Interviewer: The target is the CRISPR-associated DxTHG motif protein from Helicobacter cinaedi.

Target sequence: MLIIMILGMVGINKDRQKSFAKYTSQDFNIIDKEYSNSTDVLLSNFPNAKFEFITTKEALERQKLVFDDRLEYLHKLESHAHELKSNDDIDLVLRKVLEIIQTSKDSHQKILLDITHGMRHQPLMAAFGATLARVDMKADIQILYAKEIKPNKEYEYIFLDKYSDLGINAILLNGFISTLSMPKLPP

Starting minibinder: DFDFEEEVEEVFDDFLSDFADDGGPISFESMVKLLEKVIKILKKEGVSPEDRMELIIQLVRKFVEFLSQ

Here is the predicted structure of the unmutated complex.
């Protein structure tokens, strides 16, 4: 299994206090404990998966603080980080998703794309990347999102490709609109 | 310069019209439908996988520009 994750800023507050929440799923087993974020859940519950992280420098450094007491997680983060060169180019996340899938060269592997911690345009562009890979490259890819059930306390995983729920579409678009910056578009 | 250009543009315009009429957020289903229609056209016209990918990326950029307005 290949797990592609967008790293975000969740898991530690500005006072360097680690946050914790419960995560549930109807589709896979999650060990009953609290987790700092979705990255913590997937690293803990899929220890044998291959991980590839799409990230900014800032998000990667934040996640190293979240996991500073877990050497195996720090090693995976450092060894499999794909740093975005610029936040201004809106298609970089989409291109990175496709590049990771192409580089794996295993057309039969199951791929899980977690967009939970994506910011701005990242979740939308990652979802387009996954859809393109499924349709054109015949990738076995599913899009995963941890939906907030109780603010900062409880989350439930959903697969976006199984749902045409207006609430899921609002998650993708609202995240983009509420943090919208107009990138410099080519002519 | 490509014979399919008008056909792809029509599919994209239909998608934008459906979004504007609903006034709602983009559904995952409508994203899949858009990409399937565009890929079907590009394959019928013999466009290479690499060129399809770049053309679709440019369409996605234009769509994001539309959302920014």
């Amino acid at each position: 299994m290949l797990i592609i994750m967008i790293l975000g800023m969740v898991g530690i507050n500005k006072d360097r206090q680690k946050s914790f929440a419960k995560y549930t799923s109807q589709d896979f087993n999650i060990i009953d404990k609290e987790y700092s974020n979705s990255t913590d859940v997937l690293l803990s519950n899929f220890p044998n998966a291959k991980f590839e992280f799409i990230t900014t420098k800032e998000a990667l450094e934040r996640q190293k603080l979240v996991f500073d007491d877990r050497l195996e997680y720090l090693h995976k983060l450092e060894s499999h980080a794909h740093e975005l060169k610029s936040n201004d180019d809106i298609d970089l996340v989409l291109r990175k998703v496709l590049e990771i899938i192409q580089t794996s060269k295993d057309s039969h592997q199951k791929i899980l794309l977690d967009i939970t911690h994506g910011m701005r345009h990242q979740p939308l562009m990652a979802a387009f990347g996954a859809t393109l890979a499924r349709v054109d490259m015949k990738a076995d890819i599913q899009i995963l999102y941890a939906k907030e059930i109780k603010p900062n306390k409880e989350y439930e995983y959903i697969f976006l490709d199984k749902y045409s729920d207006l609430g899921i579409n609002a998650i993708l678009l609202n995240g983009f609109i509420s943090t919208l910056s107009m990138p410099k578009l080519p002519p | 310069d490509f014979d399919f250009e008008e056909e792809v543009e029509e599919v994209f315009d239909d998608f934008l019209s459906d979004f504007a009429d609903d006034g709602g957020p983009i559904s995952f289903e409508s994203m899949v439908k858009l990409l399937e229609k565009v890929i079907k056209i590009l394959k019928k016209e013999g466009v290479s996988p690499e060129d399809r990918m770049e053309l679709i990326i440019q369409l996605v950029r234009k769509f994001v520009e539309f959302l920014s307005q």

Designer: The structures here are computed, so every binding effect drawn from them is a prediction rather than a measurement.

Interviewer: What does p.Pro25Trp + p.Ser27Thr + p.Ile56Met do to affinity?

Designer: It raises predicted affinity, so this candidate becomes the template for further swaps. In the binder's loop, Trp25 gives up proline's contact with target Asn169, while Thr27 rests against that residue, which serine only grazed. In helix 3, Met56 keeps isoleucine's contact with target Leu132. The pose shifts, bringing binder Phe28 against target Phe128, but no single swap can take the credit.

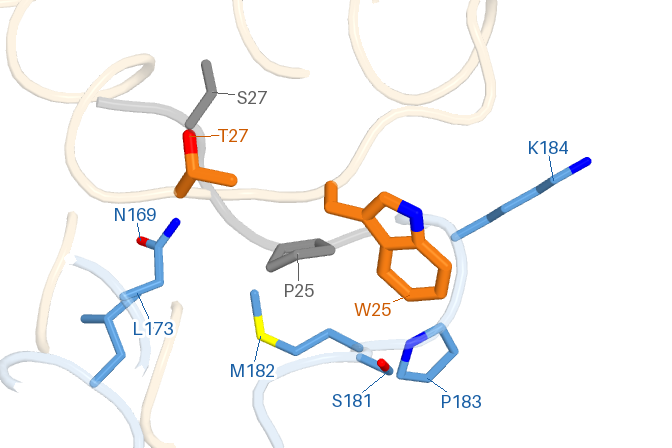
The p.Pro25Trp + p.Ser27Thr swaps near target Asn169 and Lys184, with the old binder overlaid on the new pose, old side chains gray, new ones orange and target residues blue. In every panel, a dashed line is a polar contact in that particular model; the text goes by what most predictions agree on, which may be fewer bonds.

Interviewer: Does p.Lys43Asn bind more tightly or more loosely than the template?

Designer: Far more loosely, in the prediction. Lys43, in binder helix 2, lies against target Asp136 and hydrogen-bonds to the backbone of target Val135. With asparagine, the binder cannot be placed reliably. A shorter, uncharged side chain probably lacks both the reach and the attraction to the aspartate.

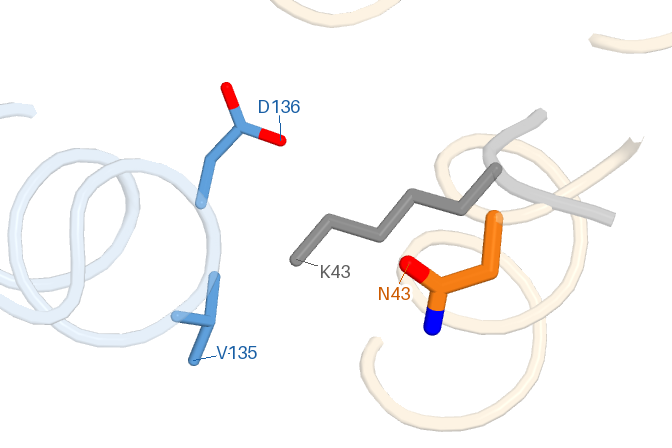
The p.Lys43Asn swap overlaid on the template's pose, with target Val135 and Asp136.

Interviewer: Is p.Ile26Tyr + p.Phe28Val + p.Phe66Tyr beneficial, detrimental or neutral?

Designer: Detrimental to predicted binding, with the pose left uncertain. Binder Phe28 nestles among target Leu124, Ala127, Phe128, Ile168 and Leu172, a greasy pocket that valine would likely underfill. Binder Ile26 only brushes the target and Phe66 makes no lasting contact, so losing Phe28 is the main suspect, though it is not tested alone.

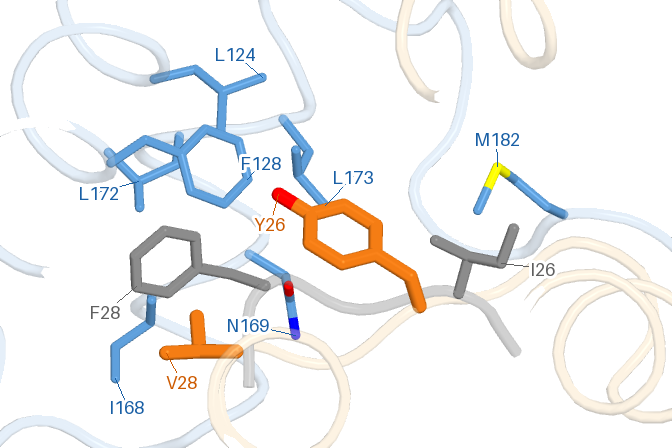
The p.Phe28Val + p.Ile26Tyr swaps overlaid on the template's pose, with target Leu124, Phe128, Ile168 and Leu172.

Interviewer: Would you expect p.Ala20Ile + p.Met53Phe + p.Ser68Val to destabilise the complex?

Designer: Yes, it is likely destabilised, and no dependable pose emerges. Binder Met53, in helix 3, fits against target Leu98, Leu132 and Asp136, where a rigid ring may adapt less well than a flexible chain. Binder Ala20 is off the interface and Ser68 at its edge, but either swap could contribute.

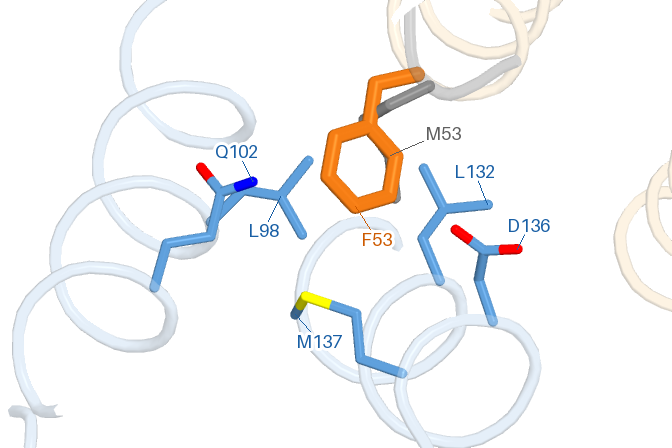
The p.Met53Phe swap with target Leu98, Leu132 and Asp136.

Interviewer: Would p.Ile41Val + p.Pro49Gln be worth keeping?

Designer: Yes, predicted binding improves, and this becomes the template. Binder position 41 stays off the interface. Gln49 skims target Gln102, Asp136 and Met137, which proline did not engage. Binder Glu29 gains a hydrogen bond to target Asn169, while binder Lys43 loses its bond to the target backbone. The gain may come from this small rearrangement.

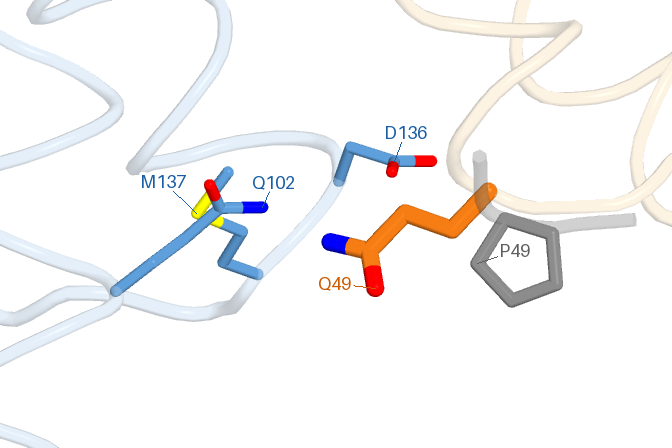
The p.Pro49Gln swap with target Gln102, Asp136 and Met137.

Interviewer: What happens to affinity with p.Thr27Met + p.Glu36Asp + p.Met53Glu?

Designer: Predicted affinity falls sharply, and the binder has no clear placement. Glu53 would put a negative charge where methionine meets the target's hydrophobic Leu132 and Met137 and acidic Asp136, plausibly a poor match for all of them. The other swaps may disturb binder Thr27's contact with target Asn169 and binder Glu36's with target Val135.

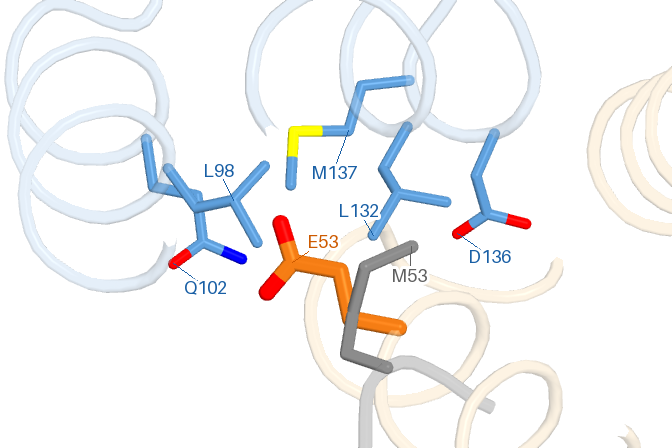
The p.Met53Glu swap overlaid on the template's pose, with target Leu132, Asp136 and Met137.

Interviewer: Is binding tighter or looser with p.Ala20Lys?

Designer: Tighter, as modelled, so Lys20 joins the template. Neither residue holds a contact with the target from this spot in binder helix 1, so the contacts do not explain the gain.

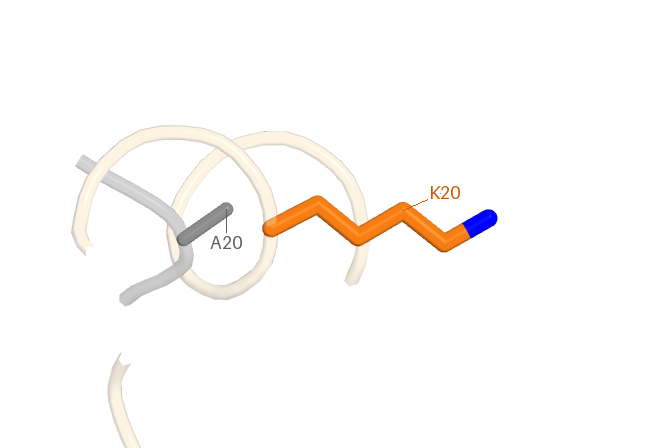
The p.Ala20Lys swap, with no target residue near enough to draw.

Interviewer: Which label suits p.Arg61Leu: beneficial, detrimental or neutral?

Designer: Strongly detrimental, by prediction. Arg61, in binder helix 3, forms salt bridges with target Asp89 and Asp91 and leans on target Ile90. Leucine cannot pair with those acids, and the pose becomes unreliable. This particular template may depend on that pairing.

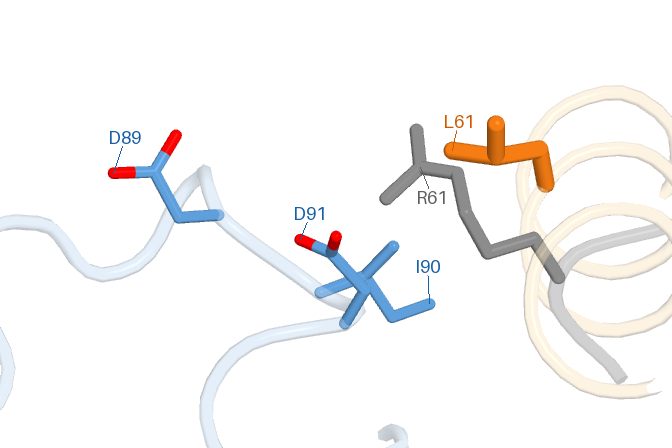
The p.Arg61Leu swap with target Asp89, Ile90 and Asp91.

Interviewer: Should p.Ser68Ala destabilise the complex?

Designer: Yes, it is likely less stable. Serine, near the binder's C-terminus, just grazes target Phe176. Alanine sits against target Met182 instead, and binder Met53 gains contact with target Met137. These added contacts leave the decline unexplained.

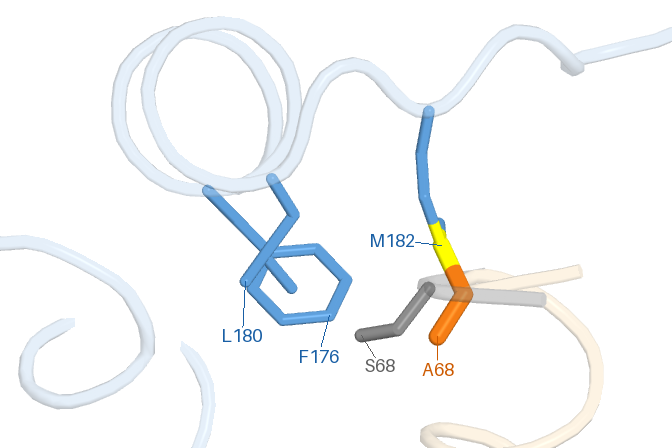
The p.Ser68Ala swap with target Phe176 and Met182.

Interviewer: Is p.Thr27Tyr + p.Ile39Ala worth adopting?

Designer: No, predicted binding declines steeply, with no trustworthy pose. Ile39, in binder helix 2, covers target Val135 and Asp136, and alanine probably leaves a gap. Tyrosine might also crowd target Asn169, where threonine fits. The two effects cannot be separated.

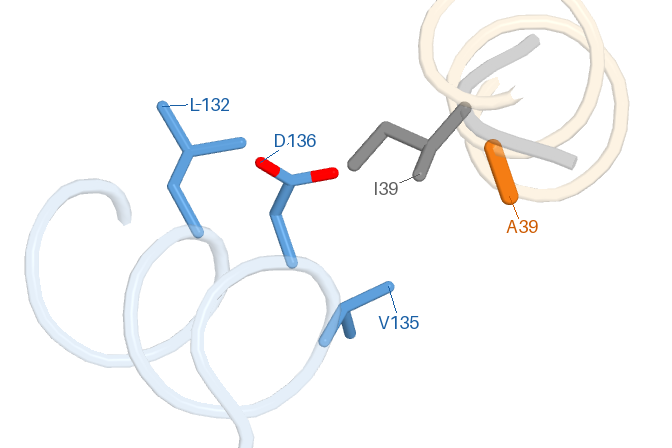
The p.Ile39Ala swap overlaid on the template's pose, with target Val135 and Asp136.

Interviewer: How does p.Leu16Val + p.Trp25Lys + p.Arg61Leu affect affinity?

Designer: It greatly reduces predicted affinity and leaves the placement unresolved. Binder Leu16 is off the interface, but Trp25 now rests on target Lys184, which another lysine could repel. Losing the Arg61 salt bridges already hurts this template, so the other swaps are hard to judge.

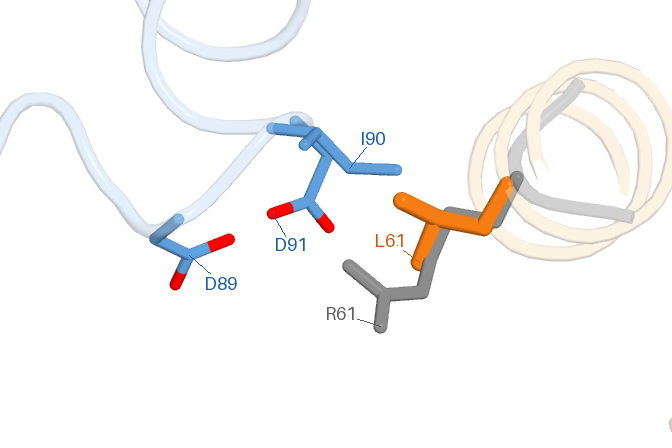
The p.Arg61Leu swap overlaid on the template's pose, with target Asp89, Ile90 and Asp91.

Interviewer: Does p.Glu36Gln + p.Arg61Gln hold on more tightly or more loosely?

Designer: Much more loosely, the prediction says, again without a settled pose. Glutamine is polar but uncharged, so it cannot reproduce binder Arg61's salt bridges to target Asp89 and Asp91. Binder Gln36 keeps roughly the shape that glutamate presents to target Val135, making it the less likely cause.

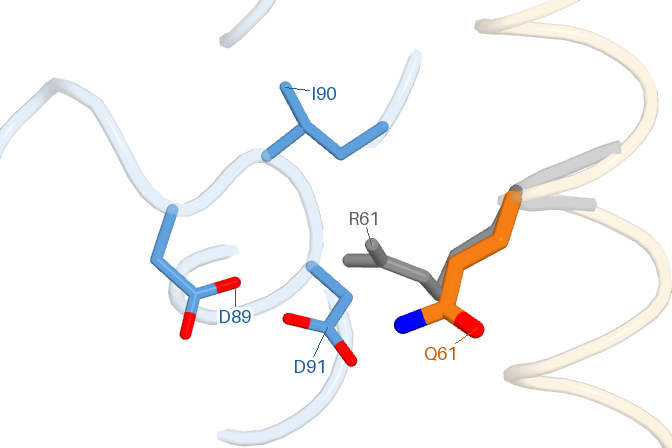
The p.Arg61Gln swap overlaid on the template's pose, with target Asp89, Ile90 and Asp91.

Interviewer: Choose a label for p.Glu7Tyr + p.Glu50Lys.

Designer: Beneficial to predicted binding, and it becomes the template. Neither binder position engages the target before or after, and binder Glu29 even loses its contacts with target Asp165 and Asn169. Making the binder less negative might suit the target's aspartates, but the contacts offer no explanation.

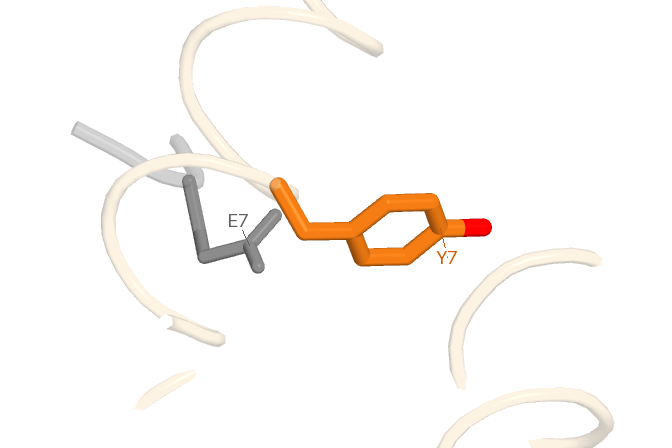
The p.Glu7Tyr swap, with no target residue within drawing range.

Interviewer: Would p.Glu6Lys + p.Arg61Leu destabilise the complex?

Designer: No, stability likely stays about the same, and the template is unchanged. Binder Leu61 loses the salt bridges but keeps arginine's contact with target Ile90, while position 6 remains off the interface. Arg61 is therefore not always essential. The newer template or Lys6 may compensate, perhaps through overall charge.

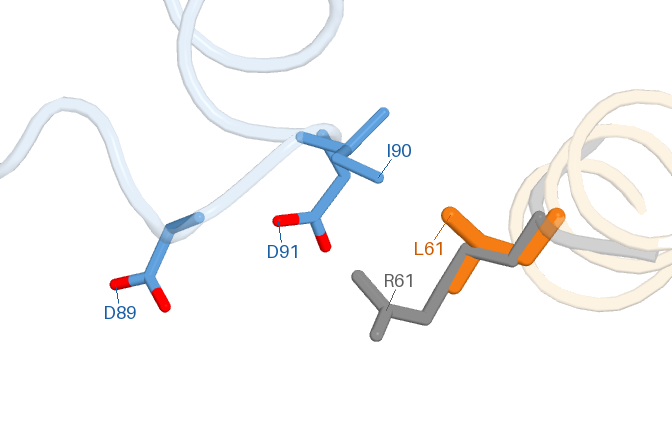
The p.Arg61Leu swap beside target Asp89, Ile90 and Asp91.

Interviewer: Would p.Leu35Asn + p.Ile39Ala + p.Ile57Lys be worth keeping?

Designer: No, predicted binding drops heavily and no credible pose remains. Binder Leu35 meets target Phe128, binder Ile39 covers target Val135, and binder Ile57 lies along target Asp91, Leu94 and Arg95. Making these polar, small and charged, respectively, probably strips hydrophobic contact from both binding helices.

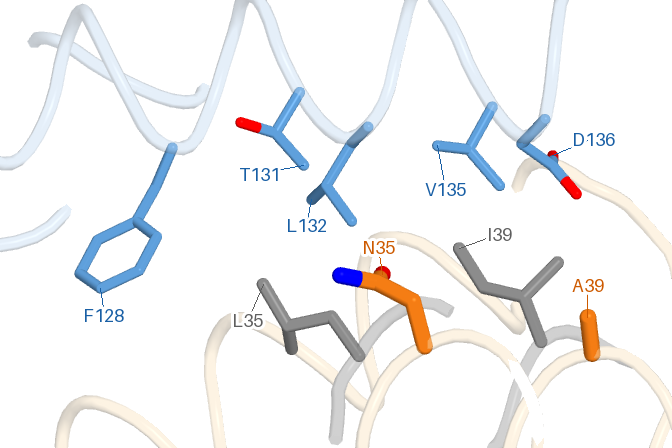
The p.Leu35Asn + p.Ile39Ala swaps overlaid on the template's pose, with target Phe128, Val135 and Asp136.

Interviewer: What does p.Met53Leu + p.Ser68Ala do to affinity?

Designer: It leaves predicted affinity about level, so the template stays. Binder position 53 trades target Leu98 for Asp136, and Ala68 settles onto target Phe176, which serine only brushed. Binder Gln49 gains a hydrogen bond to target Asp136's backbone, while binder Lys43 stops leaning on that residue. Gains and losses may cancel.

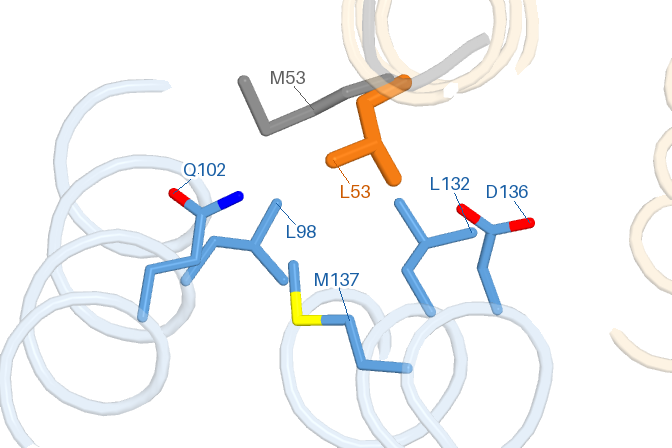
The p.Met53Leu swap with target Leu98, Leu132 and Asp136.

Interviewer: Does p.Val11Ser bind more tightly or more loosely?

Designer: Neither; it is predicted to bind about as well, and is not carried forward. Both residues sit in binder helix 1 without engaging the target.

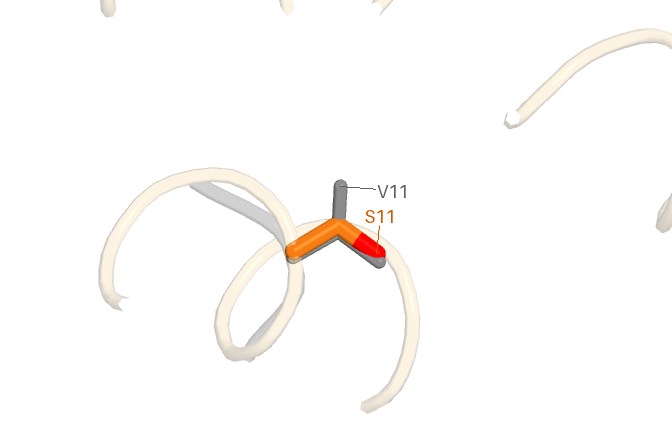
The p.Val11Ser swap, with no target residue close enough to show.

Interviewer: Which design comes out best?

Designer: The template carrying p.Glu7Tyr + p.Ala20Lys + p.Pro25Trp + p.Ser27Thr + p.Ile41Val + p.Pro49Gln + p.Glu50Lys + p.Ile56Met. It is predicted to bind far better than the start, with a confidently modelled interface.

Its sequence: DFDFEEYVEEVFDDFLSDFKDDGGWITFESMVKLLEKVIKVLKKEGVSQKDRMELMIQLVRKFVEFLSQ

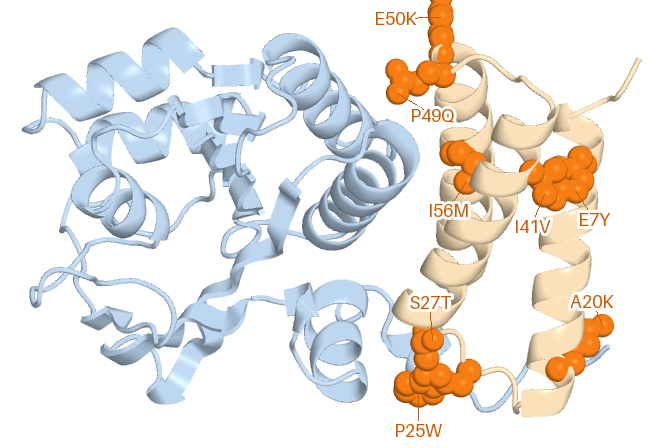
The whole final complex, target pale blue and binder pale orange, with side chains that differ from the start as orange spheres.

Interviewer: What does this target want from a binder?

Designer: The predictions favor a hydrophobic face on helices 2 and 3. Binder Phe28 fills the pocket between target Leu124 and Leu172, with its backbone hydrogen-bonded to target Asn169. Binder Met31, Leu35, Val60 and Phe63 surround target Phe128. Binder Ile39 covers target Val135, Met56 meets target Leu132, Ile57 meets target Leu94, and Val64 and Leu67 reach target Phe176. Binder position 53 seems to suit methionine or leucine.

Around that face, they favor complementary charges: binder Lys43 and Arg52 at target Asp136, binder Glu54 at target Arg95, and binder Arg61 at target Asp89 and Asp91, although that last pairing is dispensable in one candidate. Less negative charge away from the interface may also help. They disfavor asparagine at binder position 43 and, judging from combined swaps, smaller or polar replacements in the hydrophobic face and a ring or an acid at position 53.